The binder, an antibody Fv, covered the face of a helix and a neighbouring acidic strand and loop on an Immunity protein 35 domain-containing protein from Leptospira weilii. All structures and binding outcomes described here were computer predictions, not measurements.

Target sequence: MDLIAATEVAKQFIARQNTHDLALNGIPLEHGHVFSFNYNSAKYLSTNKFSDMLVGHGPCLIDKSTEEVIEYGSAFSVEHAVQDYCLKMGYIKTNPT

Starting design: VH: EVQLQQSGADLVKPGASVKLSCTASGFTITDYFMHWVKQRPEQGLEWIGRINPITGSTKYDPKFQGKATITTDTSSNTAYLQLSSLTSEDTAVYYCASTPINLNDSMQYWGQGTSVTVSS VL: DIQMTQSPASLSASVGETVTITCRASGNIGVAVAWYQQKQGKSPQLLVYSASNLADGVPSRFSGSGSGTQYSLKINSLQPEDFGSYYCQHNKDGFMTFGGGTKLEIK

Folding the sequences together gives this model.
């Protein structure tokens, strides 16, 4: 899966939410085995007004091999979400040093 | 009123090919992985493979590599299964099913099944 | 390459009994396990996803459990409509594997 495909998956995923006019916050970022993306209301991303910001969601990942979307909660940073998922999938090791 | 509507039963000769269709209504297939599942008479379920309609990428069970080809037409909201070089082992009911791209262990919707009979 | 071994292959039980069907994976599969019911002549229907979550409209007498390599579907107080076939299914790296199935028959 390349960046173009990841962007299309991310765009389609946020389009299905159908509760707000959502847009990607930048392009997806690559982290070895996964891409990450964030989104918000198109209004907030254009205005930067706090009153336009959607809250309560965290980073999303796309697995490059399976093309699955994985949603994380607002308590996760992108870095923590990538680490948590890649450990769970066995893409990286829990090993001691 | 979500539905996966499959094409009708086929009676085909050995060595031929068949192309089955599965049309979704009530949802857009680009929100889902589209799967095909085989069930021989009085036997269990066998996963054939799946497609991501967004990217066109496919995954197949090794048993069906070279036998099955999964495609989609997003403009008609339809998934297809083509089976080649048919033998009596291909006589079965074939189901389409869908999993959300963010809940990949949930074959949430199933078609009614298409019976394929391979007979000389 | 994950294999799913489902047991028993067949089961006879009376209305009102409690039954348990098990699936064992050949390796650790986390919680990516679903359970399906198939009545004779009909399509499979989702019962349980992510090992323990009931699908919409599924009666609370059904429950799923397990993690790692062993998973169970429990049916409390069997009803006449519960007779049929049951399948576990695992997703590993985008590849699906069904268990061999359990035929649940009325005693």

Heavy- and light-chain residues are marked H: and L:, and target residues have no prefix. Numbering is sequential along each chain and follows no antibody scheme.

In the starting design, the helix was met by H:Thr30 and H:Asp31 at Gln12 and by H:Ile54 at Glu8, Val9 and Gln12. CDR-H2 donated hydrogen bonds around Glu67, while CDR-H3 paired its backbone with Val69 and reached Phe13 and Arg16. This served as the initial working design.

Our model suggested that H:T55N, in CDR-H2, severely hindered recognition of the target. Threonine had rested against Glu67 and hydrogen-bonded to it. Asparagine can also donate hydrogen bonds, but the design could not be docked reliably, so the cause remained unclear. The edit was dropped.

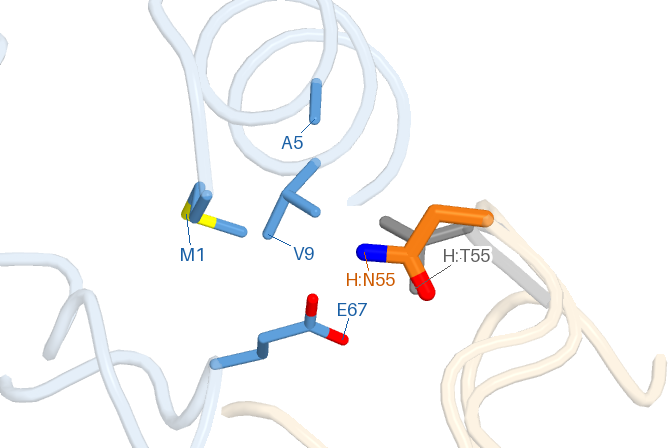
H:T55N laid onto the earlier pose near target Ala5, Val9 and Glu67, with the old side chain gray, the new one orange and target residues blue. Throughout, dashed lines are the polar contacts of just the one model drawn; some don't hold up in repeat predictions, and the text doesn't count them.

With H:I54F, predicted binding deteriorated sharply relative to the working design. Isoleucine had fitted against Glu8, Val9 and Gln12 on the helix. No dependable pose emerged for phenylalanine, whose wide, rigid ring may not suit a space occupied by a compact branched side chain. Isoleucine was retained.

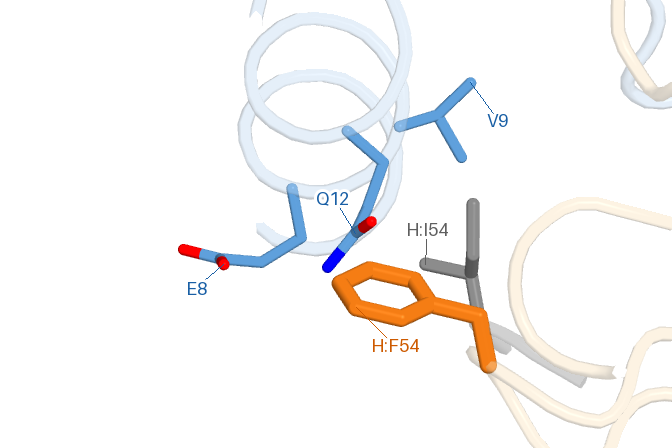
H:I54F beside target Glu8, Val9 and Gln12.

H:N52G was expected to lower affinity greatly and was discarded. The asparagine amide in CDR-H2 had donated a hydrogen bond to Glu67. Glycine offers no such side chain and can also loosen a loop. Either effect could have contributed, although the placement of this design was too uncertain to tell.

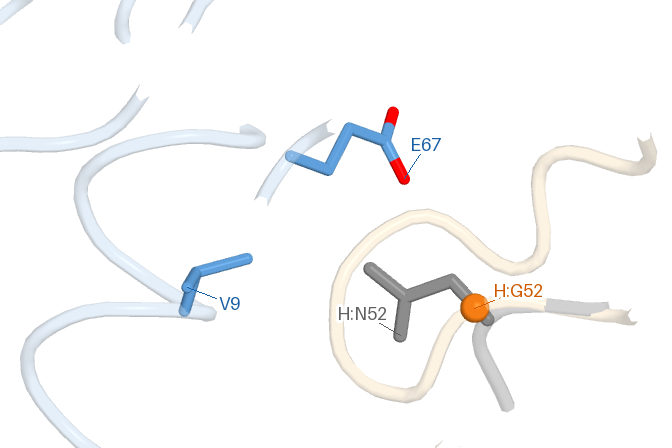
H:N52G laid onto the earlier pose near target Val9 and Glu67.

The model indicated that H:S57A, also in CDR-H2, strongly impaired recognition. Serine had only grazed Glu67, which hardly explained so large a loss, and the alanine design had no trustworthy pose. The hydroxyl may have supported the loop or the polar surroundings of the carboxylate. The edit was not kept.

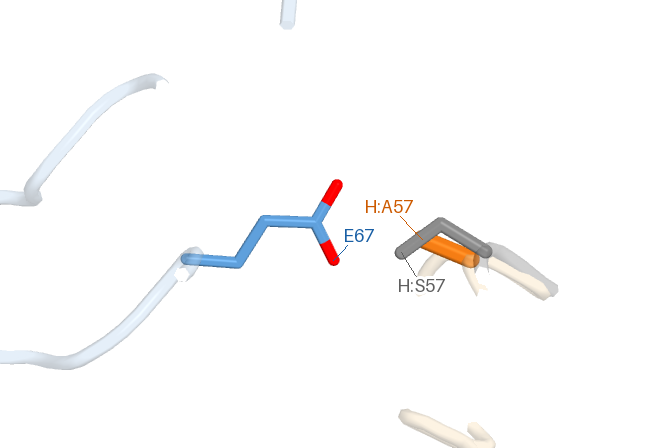
H:S57A laid onto the earlier pose near target Glu67.

For H:S57I, predicted binding fell far below that of the working design, and the binding mode was again unresolved. Since both a smaller and a larger nonpolar residue had fared badly, the missing hydroxyl near Glu67 was a likelier explanation than size alone. Serine stayed.

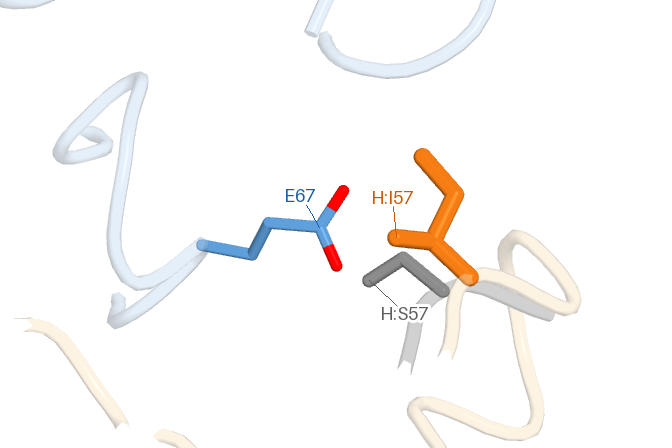
H:S57I beside target Glu67.

H:I54W was expected to weaken affinity drastically and was set aside. It put a bulky indole where isoleucine had met Glu8, Val9 and Gln12, and no reliable complex was obtained. Together with the phenylalanine result, this suggested little room for aromatic rings against this part of the helix.

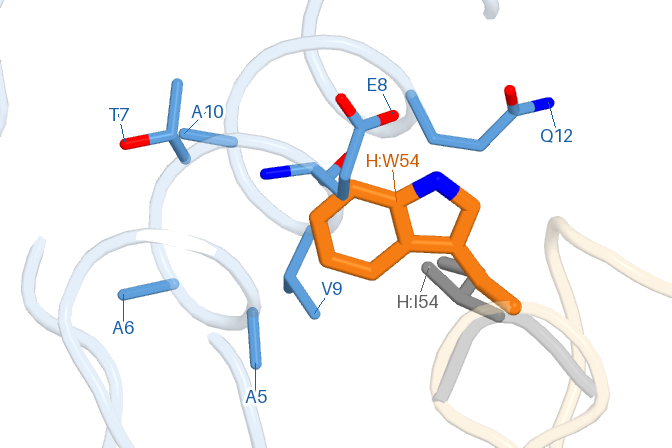
H:I54W laid onto the earlier pose near target residues including Ala5, Glu8, Val9 and Gln12.

Our model suggested that H:L103K, in CDR-H3, enhanced recognition. Neither leucine nor lysine touched the target consistently at this stage, so direct contacts did not account for the gain. A positive charge may have complemented the acidic strand, which carries Glu67, Glu68 and Glu71. The edit entered the working design.

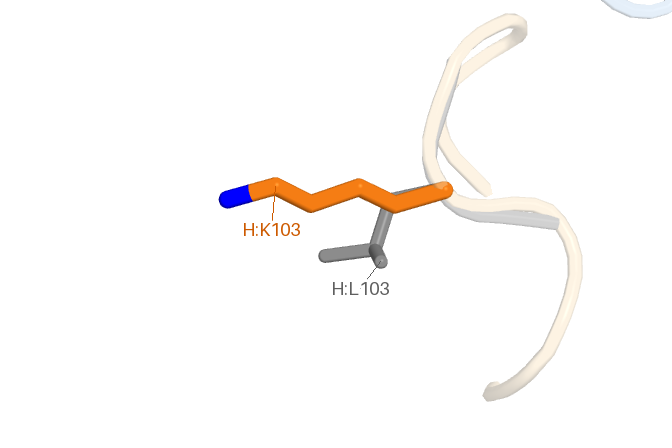
H:L103K, with no target residue close enough to be drawn.

With the adjacent edit H:N102F, predicted binding improved over the working design. Asparagine had contacted Phe13 and Val69 and hydrogen-bonded to Arg16 and Glu71. Phenylalanine gave up those bonds and lay against Gln12, Phe13, Arg16 and Val69, where the ring probably covered the nonpolar patch between helix and strand more fully.

Elsewhere, salt bridges formed from H:Asp31 to Arg16 and from H:Arg50 to Glu67. H:Thr55 left Glu67 for Ala5, and H:Ile101 stopped packing against Val69. These adjustments may have shared in the gain, and the edit was carried forward.

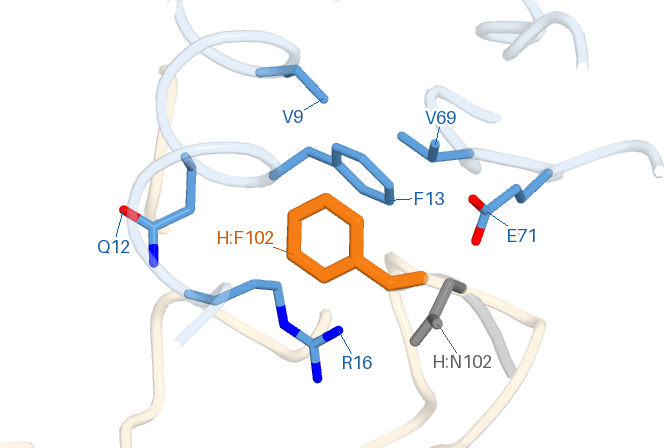
H:N102F among target Gln12, Phe13, Arg16, Val69 and Glu71.

H:T99F was expected to raise affinity and was added to the working design. The position lies at the base of CDR-H3, and neither residue made a persistent contact with the target. The ring might have steadied the loop from within the antibody, but the contacts offered no evidence on this point.

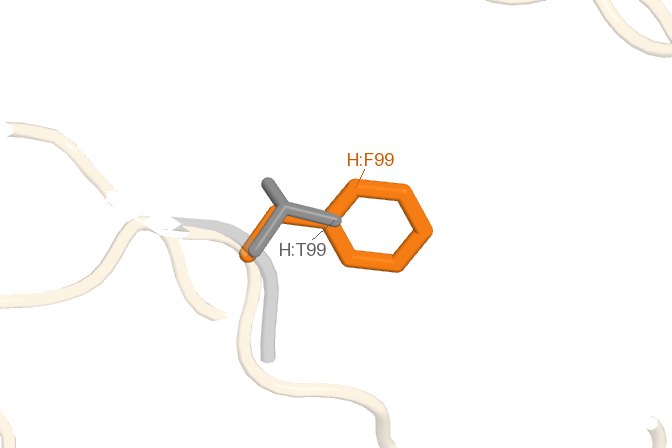
H:T99F, with no target residue near enough to appear.

According to the model, H:N52L hindered recognition. Leucine still touched Glu67 but could not hydrogen-bond to it, and H:Ile54 lost its hold on Glu8 and Val9. A new contact between L:Ala32 and Met89 did not make up the difference. As with glycine, the result pointed to the need for a donor here, and asparagine was kept.

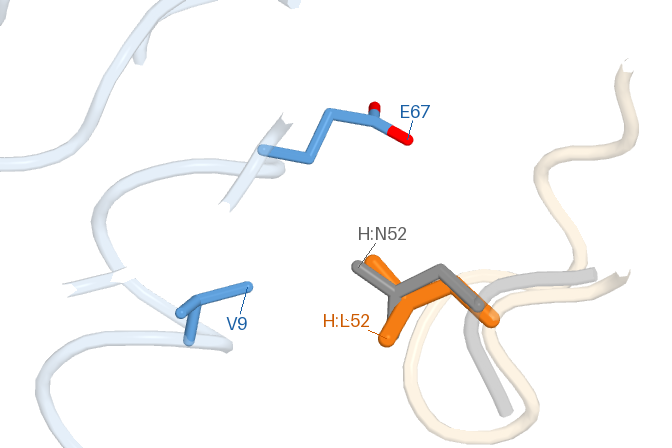
H:N52L beside target Val9 and Glu67.

For H:F102T, predicted binding declined relative to the working design. Threonine touched only Glu71, giving up the ring's contacts with Gln12, Phe13, Arg16 and Val69. Although H:Thr30 packed against Gln12 and H:Thr55 regained its bond to Glu67, the small side chain apparently left too much of the patch uncovered. Phenylalanine remained.

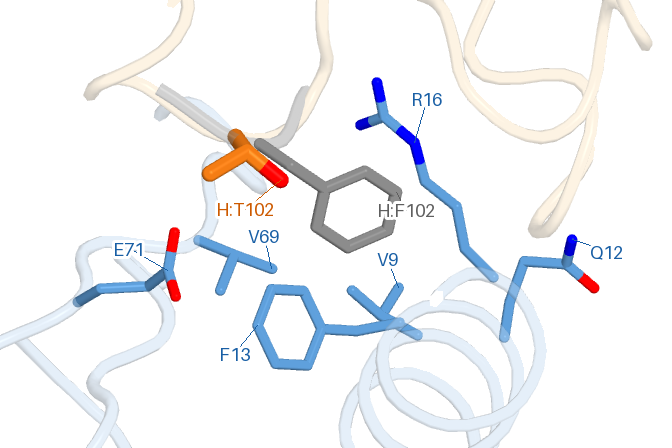
H:F102T among target Gln12, Phe13, Arg16, Val69 and Glu71.

H:R50M, in CDR-H2, was expected to reduce affinity and was not adopted. Arginine had formed a salt bridge with Glu67, whereas the uncharged methionine found no stable partner on the target. L:Ala32 again reached Met89, but the lost charge pairing probably mattered more.

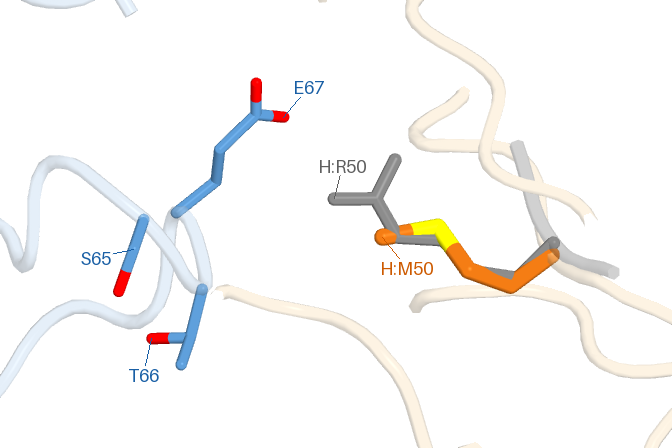
H:R50M near target Ser65, Thr66 and Glu67.

Our model suggested that H:F33Y, in CDR-H1, greatly hindered recognition. Phenylalanine had lain against Glu67 and Glu68. Tyrosine kept the Glu67 contact and hydrogen-bonded to its backbone, but lost Glu68, and the binder shifted on the target. H:Asn52 switched from Glu67 to Gln12, H:Asp31 lost its bond to Gln12, and H:Ile54 left Glu8.

New interactions, including a salt bridge from H:Lys59 to Glu67, did not compensate. Accommodating the extra hydroxyl seemed to have displaced an otherwise well-matched interface, and the edit was rejected.

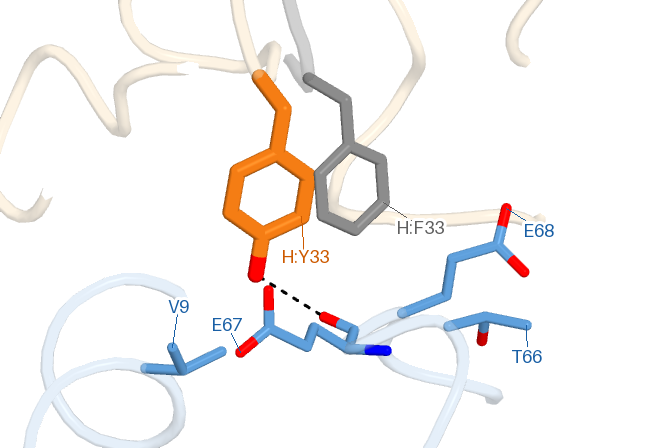
H:F33Y near target Thr66, Glu67 and Glu68.

With H:F102K, predicted binding deteriorated relative to the working design. Lysine kept the Phe13 contact and formed a salt bridge with Glu71, but no longer touched Gln12, Arg16 or Val69. The Glu67 interactions of H:Arg50 and H:Ser57 also disappeared, as did the bond from H:Asn104 to the Glu71 backbone, despite gains such as H:Lys103 meeting Tyr85. Covering the patch appeared more valuable than pairing with a charge at its edge, so phenylalanine was retained.

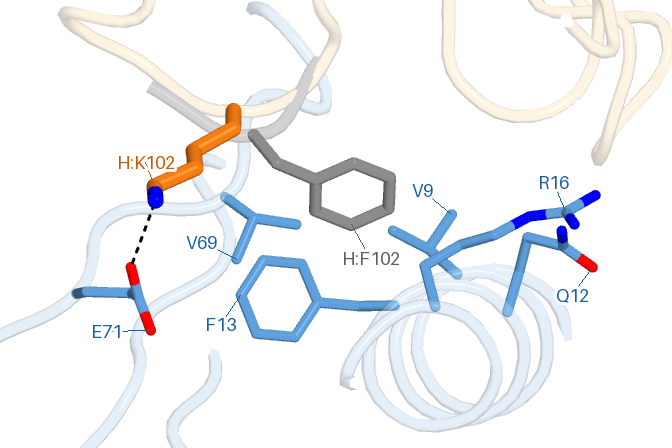
H:F102K among target Gln12, Phe13, Arg16, Val69 and Glu71.

H:K103Y was expected to lower affinity. In the working design as it now stood, lysine lay along Glu68 and Ile70, formed a salt bridge with Glu68 and made a backbone hydrogen bond to Val69. Tyrosine preserved the backbone bond and the Ile70 contact but lost Glu68. Its disadvantage, like that of the original leucine, was consistent with a preference for positive charge, and lysine stayed.

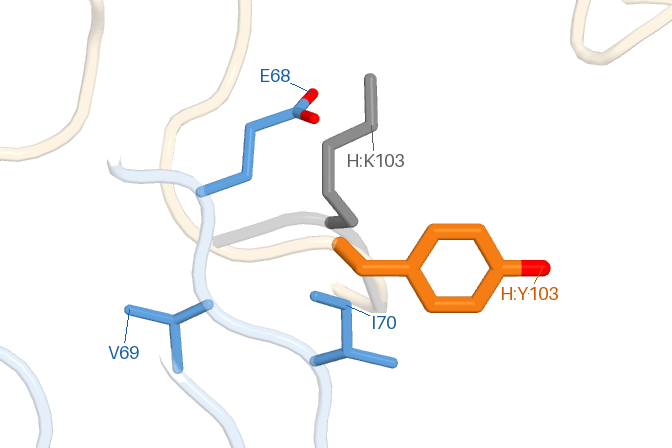
H:K103Y beside target Glu68, Val69 and Ile70.

The model indicated that H:T55Y left recognition essentially unchanged. Threonine was by then resting on Ala5 alone, whereas tyrosine spread across Met1, Ala5, Val9 and Glu67 and hydrogen-bonded to Glu67. The position could evidently hold a large ring, but the added contacts may have been offset by the cost of burying polar groups. The edit was not carried forward.

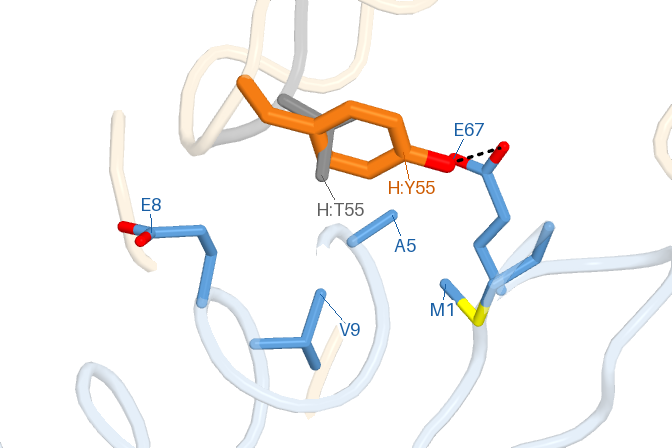
H:T55Y near target Met1, Ala5, Val9 and Glu67.

The best design overall combined H:L103K, H:N102F and H:T99F, all in CDR-H3. Its interface was modelled with confidence, and its predicted binding was far better than that of the starting design.

Final design: VH: EVQLQQSGADLVKPGASVKLSCTASGFTITDYFMHWVKQRPEQGLEWIGRINPITGSTKYDPKFQGKATITTDTSSNTAYLQLSSLTSEDTAVYYCASFPIFKNDSMQYWGQGTSVTVSS VL: DIQMTQSPASLSASVGETVTITCRASGNIGVAVAWYQQKQGKSPQLLVYSASNLADGVPSRFSGSGSGTQYSLKINSLQPEDFGSYYCQHNKDGFMTFGGGTKLEIK

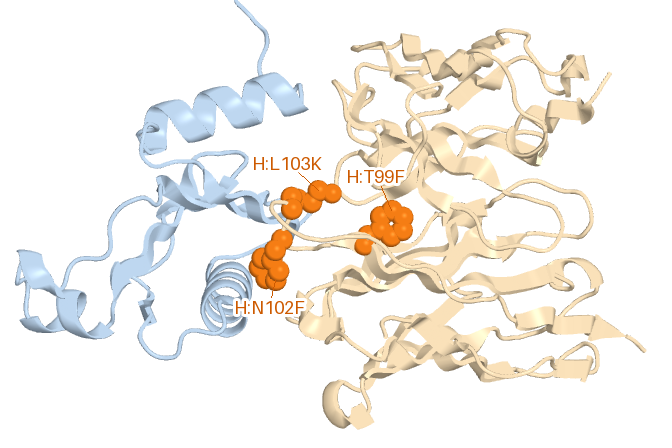
The whole final complex, with the target pale blue, the binder pale orange and the side chains that differ from the start shown as orange spheres.

Overall, the predictions favored an aromatic ring over the target's nonpolar patch, flanked by partners for its charged residues. H:Phe102 covered Phe13 and Val69, and H:Lys103 paired with Glu68 while joining H:Ile101 in backbone bonds to Val69. Glu67 was best served by a positive charge at H:Arg50 and small polar donors at H:Asn52 and H:Ser57. The helix suited a branched aliphatic residue at H:Ile54, while H:Phe33 provided a plain ring against Glu67 and Glu68. H:Phe99 helped without a steady target contact. H:Asp31 and H:Asp105 paired with Arg16, and L:Asp93 met Ser65, although these positions were not varied.

The predictions disfavored aromatics at H:54, a hydroxyl on the H:33 ring, small or charged residues at H:102, and neutral residues at H:103. Removing the donors or charge around Glu67 at H:50, H:52 or H:57 was also costly. H:55 tolerated tyrosine in the improved design, but not asparagine in the starting one. New hydrogen bonds or salt bridges did not pay off when they came at the expense of the existing fit.